A tyrosine on a β-strand, offering a broad aromatic face beside an arginine-bearing helix, marks this site on a bacterial HTH marR-type domain-containing protein.

Target sequence: MGTRGVTTAGTSLTGSLTRAARAVAARVEQVLAKEGLTLDQWLVLDALSGKGGLAMADLADRTLATAPTLTRVVDKLVTTAQAYREVDAADRRRVLVHLSARGRATYRRVATKVSEVEAGLAVPDDVLVALRGLGD

Starting minibinder, 81 residues: MEYKLVVHAEKTGIALFKEIISEEMKNKIQSEMKKYALEVDPPNGLVLKKEVAEKILKKFGIKVELKTSEPIVIADFIELN

This is the structural model for those sequences.
């Protein structure tokens, strides 16, 4: 027994979700490596894929990245012309990060490949809905 | 079909100019910029000297001073949906 016996049913929800997340991330990372992307870079692209830009705080919330990691990833995306920065008209001390056309093209191409990997996991829709509810 | 033309500084990535333009205007500007681009970034990004970008935009009726100390800018044509 290599684990502590600390669960109400012998397997904790936290432990199970953490293991599953690492397993899914590992499979996604295999696809990302072929595209020259790290997982952190992908999560930032995915967070920016919606309409409008995101401030660094919002981006941190969505990616769960640490501030130093996020700064490094955004700087890399900017220097590779996949993202750009805009001073927020509503608050000129805020800077919004946006995908460029190149960044959006990268996102669309890679998102298709990530989606194929995730579809192959055959996770039932009701499980996906339940997981989404936990993150709310 | 409309496009958002964004011109941003190369290193800092700060947006210096943006304007919504028609697809016709996008094609005209993009074609002219390609003649002078230092690099073409697919699908629609073009790397240009700042003064070249200003001159080309002025040619098509867009009078702008790109306020940055950076010598290189990127013109990005983003399809609006």
């Amino acid at each position: 027994m290599g684990t502590r016996g600390v669960t109400t049913a012998g397997t904790s929800l936290t432990g199970s979700l953490t293991r599953a997340a690492r397993a899914v991330a590992a499979r996604v990372e295999q696809v990302l490596a072929k595209e020259g992307l790290t997982l952190d870079q992908w999560l930032v692209l995915d967070a920016l894929s919606g309409k409008g830009g995101l401030a660094m705080a919002d981006l941190a919330d969505r990616t769960l990245a640490t501030a130093p990691t996020l700064t490094r990833v955004v700087d890399k995306l900017v220097t590779t012309a996949q993202a750009y920065r805009e001073v927020d008209a509503a608050d000129r001390r805020r800077v919004l990060v946006h995908l460029s056309a190149r960044g959006r093209a990268t996102y669309r191409r890679v998102a298709t490949k990530v989606s194929e990997v995730e579809a192959g996991l055959a996770v039932p829709d009701d499980v996906l809905v339940a997981l989404r509810g936990l993150g709310d | 079909m409309e496009y958002k033309l964004v011109v941003h500084a190369e290193k800092t990535g700060i947006a210096l100019f943006k304007e919504i333009i028609s697809e016709e205007m996008k094609n005209k500007i993009q074609s002219e910029m390609k003649k002078y681009a230092l690099e073409v970034d697919p699908p629609n990004g073009l790397v240009l000297k700042k003064e070249v970008a200003e001159k080309i935009l002025k040619k098509f009726g867009i009078k702008v001073e790109l306020k940055t100390s950076e010598p290189i800018v990127i013109a990005d044509f983003i399809e609006l949906n």

All structures and outcomes here are computed, and none is measured.

At the start, binder Val6, His8, Ala15 and Ile78 surround that tyrosine, target Tyr84. Each step changes the template, meaning the best binder so far, and changes carry forward only where stated.

## Step 1: Larger side chains

Problem: What do Lys4→Tyr, Gly13→Leu and Ile78→Trp do together?

Solution: Predicted binding is greatly reduced, and no reliable pose emerges. In the template, Lys4 grazes target Tyr84, Ile78 rests against target Tyr84 and Ala101, and Gly13 shares a backbone hydrogen bond with target Arg85. Added bulk may crowd this patch.

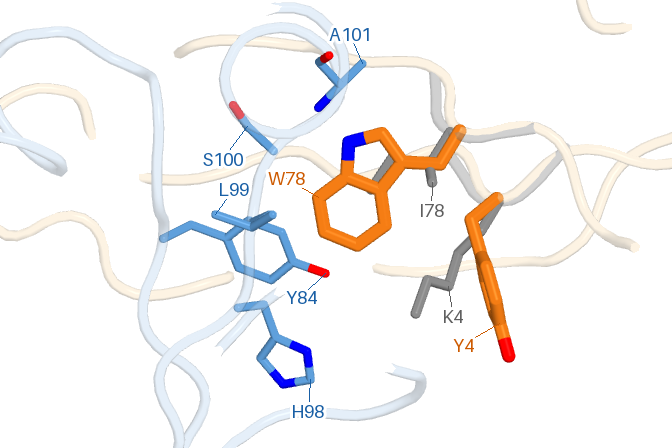
Ile78→Trp and Lys4→Tyr on the template's pose near target Tyr84 and Ala101, with old side chains gray, new ones orange and target residues blue. Dashes in these pictures mark polar contacts in a single prediction; some don't hold up in repeat predictions, and the text doesn't count them.

## Step 2: Less carbon and charge

Problem: How do Ala15→Gly, Asp41→Ala and Pro43→Asn fare?

Solution: The variant scores far below the template and cannot be placed confidently. It gives up Ala15's methyl near target Tyr84, Asp41's salt bridge to target Arg102, and Pro43's ring against the target helix. Any of these losses could matter.

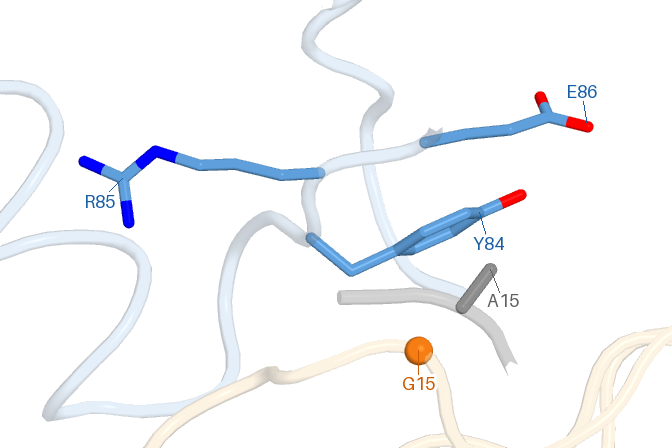
Ala15→Gly beside target Tyr84, Arg85 and Glu86.

## Step 3: Around the tyrosine

Problem: What follows from Val6→Ile and Ala15→Tyr?

Solution: The pair is expected to reduce affinity sharply. Both original residues lie against target Tyr84, so enlarging them together may spoil the fit, though there is no dependable pose to confirm it.

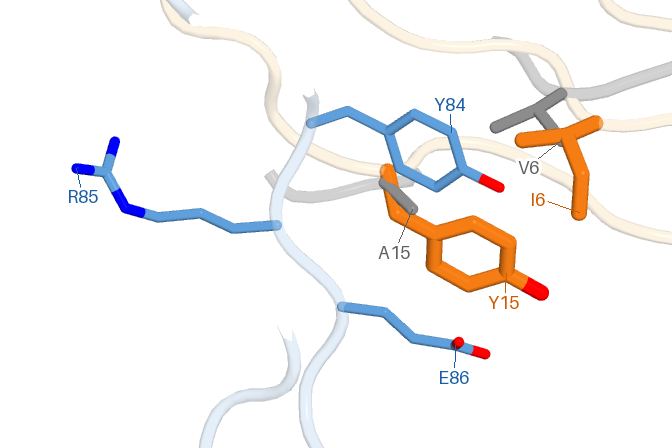
Ala15→Tyr and Val6→Ile near target Tyr84 and Glu86.

## Step 4: Moving an acid

Problem: What about Asp41→Ile with Pro42→Glu?

Solution: Predicted binding is improved, and both changes enter the template. On the binder's third strand, Ile41 trades a salt bridge for packing against target Ala101 and Arg102, whose methyl and hydrocarbon stem plausibly suit it. Glu42 only brushes the helix. As the pose shifts, binder Glu39 and Asp76 form salt bridges with target Arg102 and Arg104 respectively, while binder Thr12 and Ile14 loosen from target Arg85.

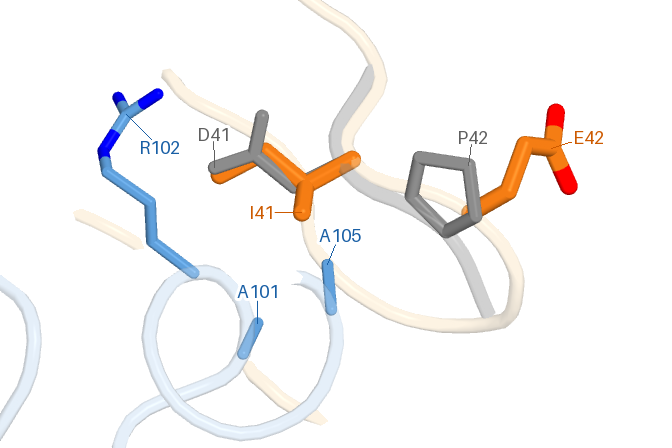
Asp41→Ile and Pro42→Glu near target Ala101, Arg102 and Ala105, with the old binder laid onto the new pose.

## Step 5: The loop

Problem: Do Lys11→Ser and Gly13→Leu help or hurt?

Solution: They are computed to be strongly unfavorable, leaving the pose uncertain. Lys11 hardly reaches target Val78, whereas Gly13 bonds to the backbone of target Arg85. That pairing may need glycine's small size or flexibility.

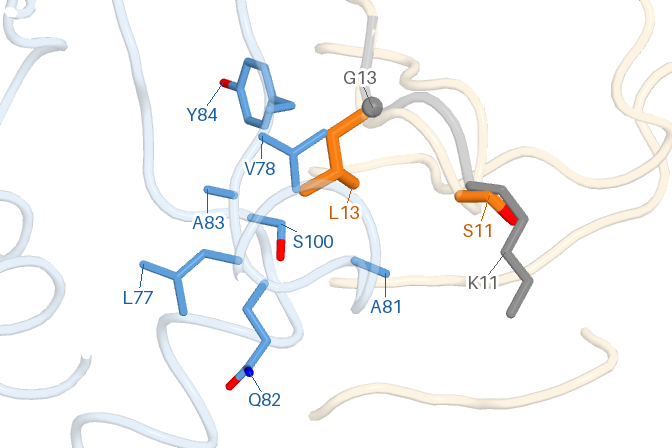
Gly13→Leu and Lys11→Ser on the template's pose near target Val78, Ala81 and Tyr84.

## Step 6: The periphery

Problem: Where do Thr68→Ser, Ile72→Lys and Asn81→Asp leave the design?

Solution: It scores below the template. Binder positions 68 and 72 make no lasting target contact, before or after. Asp81 loses Asn81's backbone hydrogen bond to target Lys51, a possible cost despite a new salt bridge from binder Lys4 to target Glu86.

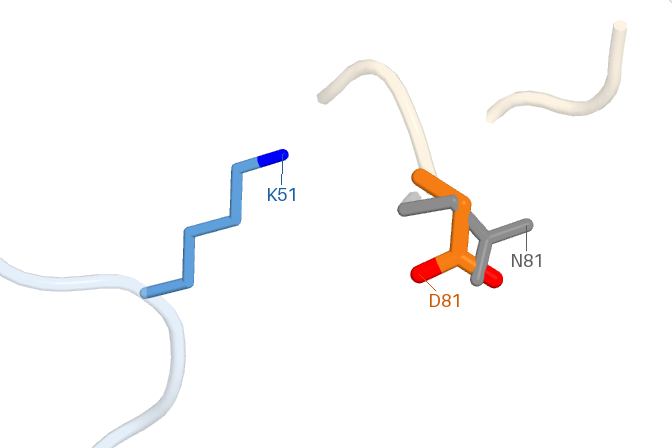
Asn81→Asp beside target Lys51.

## Step 7: Strand and helix contacts

Problem: How do Ala15→Phe, Ile41→Asp and Pro43→Gln combine?

Solution: Predicted binding is much reduced, with no trustworthy pose. Losing Ile41's packing against target Ala101 and Arg102 is one candidate cause, but it cannot be separated from the two loop changes.

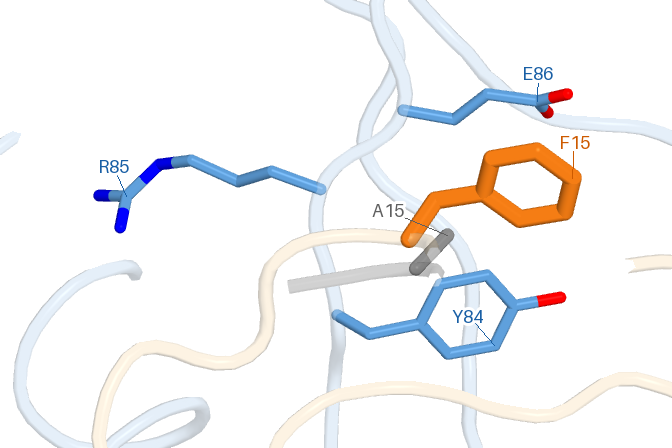
Ala15→Phe beside target Tyr84, Arg85 and Glu86.

## Step 8: Within the sheet

Problem: What comes of Val6→Tyr, His8→Asn and Ile74→Val?

Solution: The design scores far below the template and lacks a convincing pose. Ile74 only skims the target, but Val6 and His8 meet target Tyr84 from the binder's first strand, making their replacement the likelier cause.

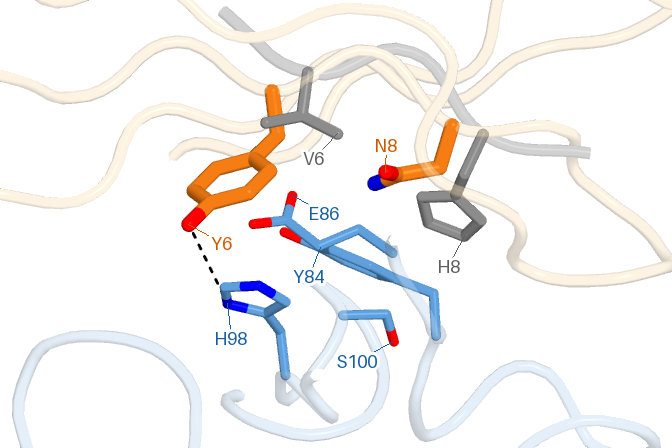
Val6→Tyr and His8→Asn near target Tyr84 and His98.

## Step 9: A ring and a branch

Problem: How does the template respond to Val6→Tyr and Asp76→Ile?

Solution: The changes are expected to reduce affinity greatly, and the pose is unresolved. Isoleucine cannot reproduce Asp76's salt bridge to target Arg104 or its hydrogen bond to target Ala101's backbone. Binder Tyr6 may also crowd target Tyr84.

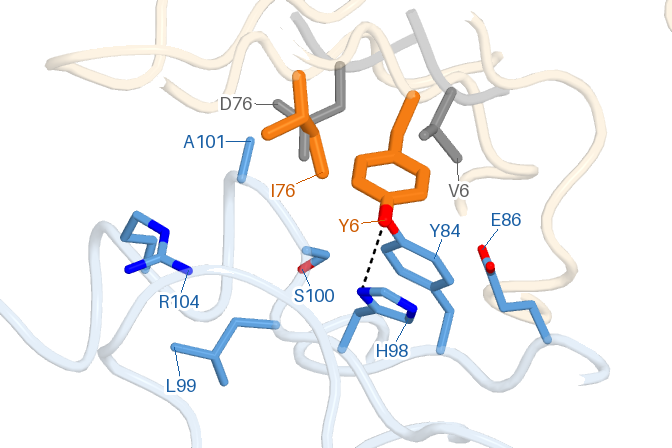
Asp76→Ile and Val6→Tyr near target Tyr84, Ala101 and Arg104.

## Step 10: Added acids

Problem: With target arginines nearby, what do Ile41→Glu and Phe77→Asp do?

Solution: They are computed to be highly unfavorable, with no credible pose. Glu41 puts charge where isoleucine supplies nonpolar packing. Phe77 has no steady target contact, so its replacement might act through the binder's own fold.

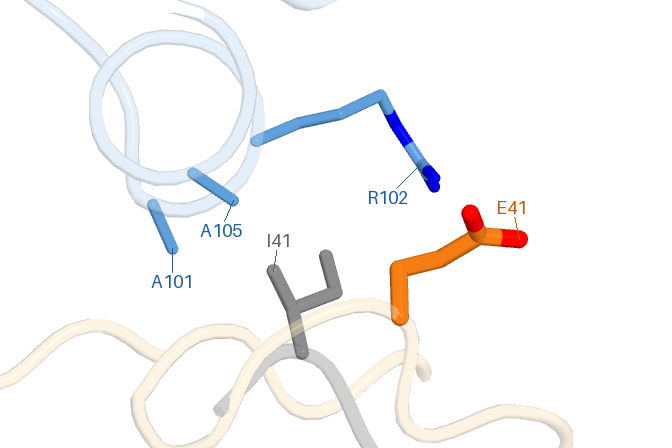
Ile41→Glu on the template's pose near target Ala101, Arg102 and Ala105.

## Step 11: Loop neighbors

Problem: What is the effect of Ile14→Val and Ala15→Phe?

Solution: The pair is expected to enhance affinity greatly, and joins the template. Val14 still just grazes target Arg85. Phe15 keeps alanine's backbone bond to that arginine and its packing against target Tyr84 and Glu86, perhaps over more surface. Binder Ile78 gains contact with target Arg104, while binder Asp76 loses its hydrogen bond. These contacts do not readily explain so large a gain.

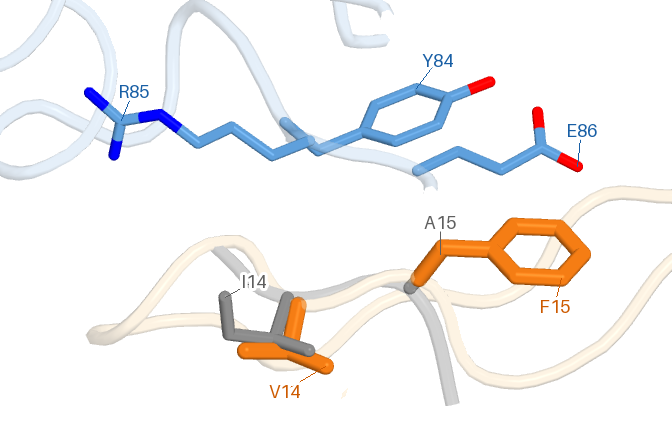
Ala15→Phe and Ile14→Val beside target Tyr84, Arg85 and Glu86.

## Step 12: Related side chains

Problem: How much do His8→Tyr and Ile41→Leu matter?

Solution: Predicted binding is severely reduced, and no pose is reliable. Although ring replaces ring and one hydrophobe another, the fit against target Tyr84 or Arg102 may depend on exact shape.

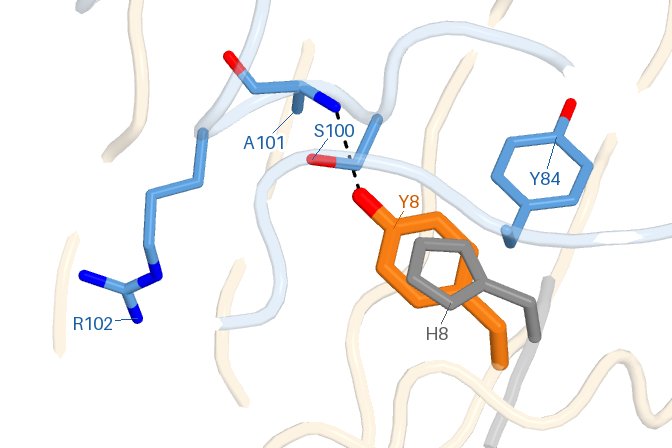
His8→Tyr near target Tyr84 and Ser100.

## Step 13: Polar replacements

Problem: What happens with Ile41→Gln and Ile78→Glu?

Solution: The variant scores far below the template. Glu78 turns packing on target Arg104 into a salt bridge, but Gln41 scarcely reaches target Arg102. The pose shifts, and binder Lys18, Glu39 and Asp76 lose their salt bridges, probably outweighing the new contacts.

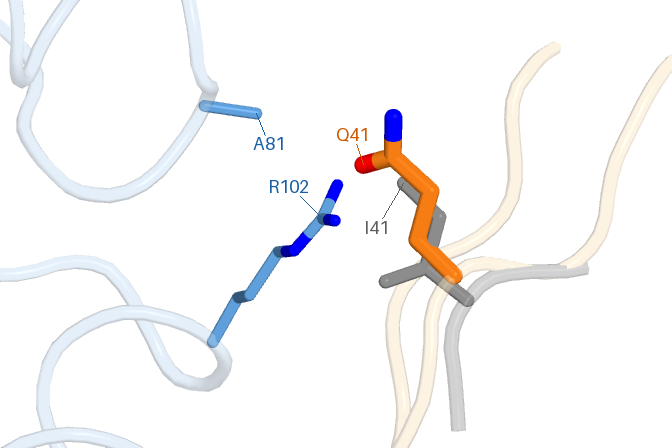
Ile41→Gln near target Ala81 and Arg102, with the old binder laid onto the new pose.

## Step 14: Charge and size

Problem: Where do Glu10→Lys, Val14→Ile and Phe15→Ala lead?

Solution: This design scores above the template and replaces it. In a shifted pose, Ile14 lies against target Arg85 and Val87, Ala15 keeps phenylalanine's partners, and binder Thr12 regains its bond to target Arg85.

Because positions 14 and 15 revert, only Glu10→Lys separates this design from the lower-scoring one of step 4. Glu10 brushes target Val78 and Ala81, while Lys10 has no stable target contact, so its benefit appears indirect.

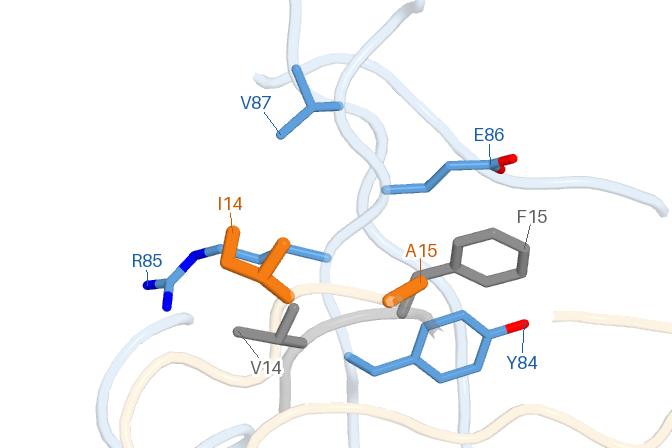
Phe15→Ala and Val14→Ile beside target Tyr84, Arg85 and Val87.

## Step 15: Polar rings

Problem: What do Asn44→His and Phe77→Tyr bring?

Solution: Predicted binding is essentially unchanged, and the template stays. Both positions barely reach target Ala101 before and after, which may explain their tolerance.

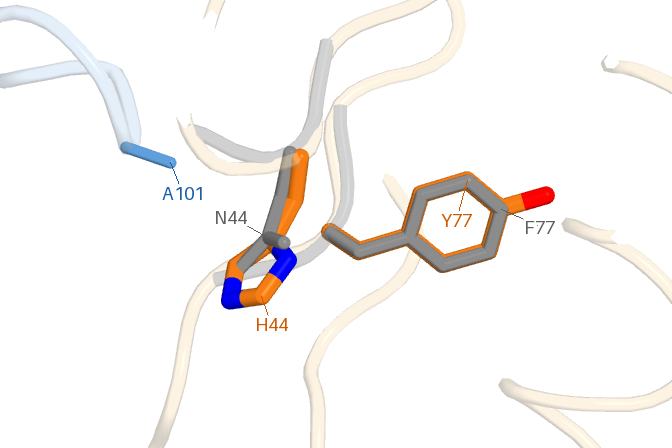
Asn44→His and Phe77→Tyr near target Ala101.

## Step 16: Flexibility

Problem: How do Pro43→Ser and Ile78→Met compare with the template?

Solution: They score about level with it and are not kept. Ser43 retains target Ala101 but loses packing on Arg102 and Ala105, and Met78 exchanges target Tyr84 for Arg104. A new salt bridge from binder Glu42 to target Arg109 may compensate.

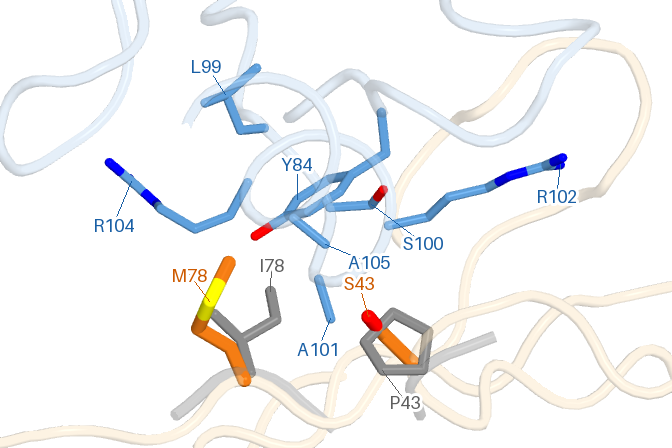
Ile78→Met and Pro43→Ser near target Tyr84, Ala101 and Arg104.

## Step 17: Tryptophans and a lysine

Problem: What results from Gly13→Trp, Glu42→Lys and Ile78→Trp?

Solution: The set is computed to be very unfavorable, with no assured pose. Glu42 only grazes target Arg102, so the likelier trouble is bulk at Gly13's backbone pairing or where Ile78 meets target Tyr84, Ser100 and Ala101.

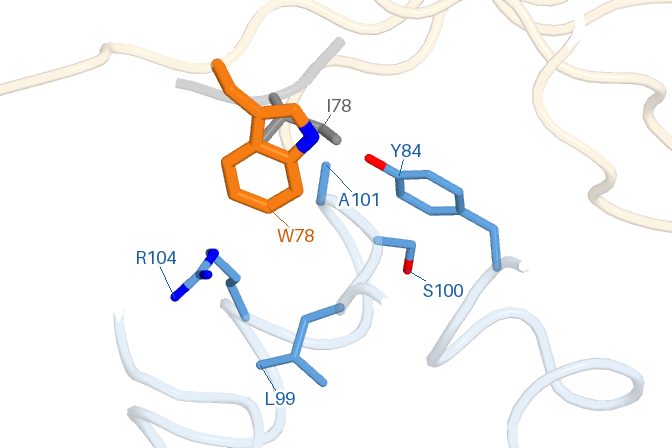
Ile78→Trp near target Tyr84, Ser100 and Ala101.

## What the target wants

The best design is that of step 14, which carries Glu10→Lys, Asp41→Ile and Pro42→Glu and scores far above the start, with a confidently predicted interface.

Final sequence: MEYKLVVHAKKTGIALFKEIISEEMKNKIQSEMKKYALEVIEPNGLVLKKEVAEKILKKFGIKVELKTSEPIVIADFIELN

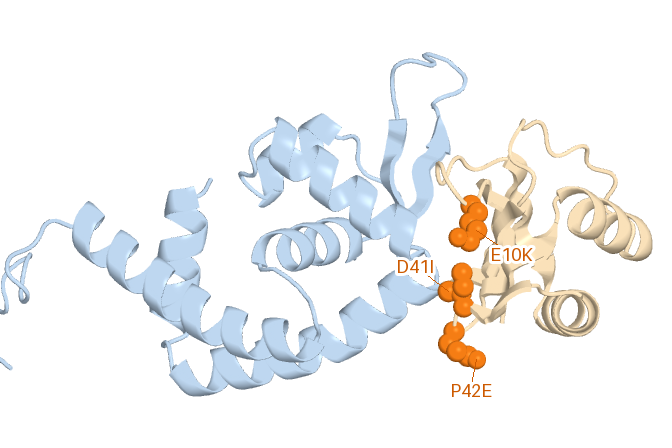
The final complex, with the target pale blue, the binder pale orange and side chains that differ from the start as orange spheres.

The predictions favor binder Val6, His8 and Ile78 around target Tyr84, with alanine or phenylalanine at binder position 15, depending on context. Along the target strand, they favor backbone hydrogen bonds from binder Thr12, Gly13 and Ala15 to Arg85, nonpolar packing from binder Ile14, and binder Lys18 paired with Glu86. Toward the target helix, they favor a branched, nonpolar Ile41 and a hydrogen-bonding Asp76 on the binder. Lysine is preferred to glutamate at binder position 10, and serine at 43 with methionine at 78 is tolerated.

The predictions disfavor designs with bulk at binder position 13, tryptophan at 78, tyrosine at 6 or 8, or polar residues at 41, although each of these is tested only alongside other changes.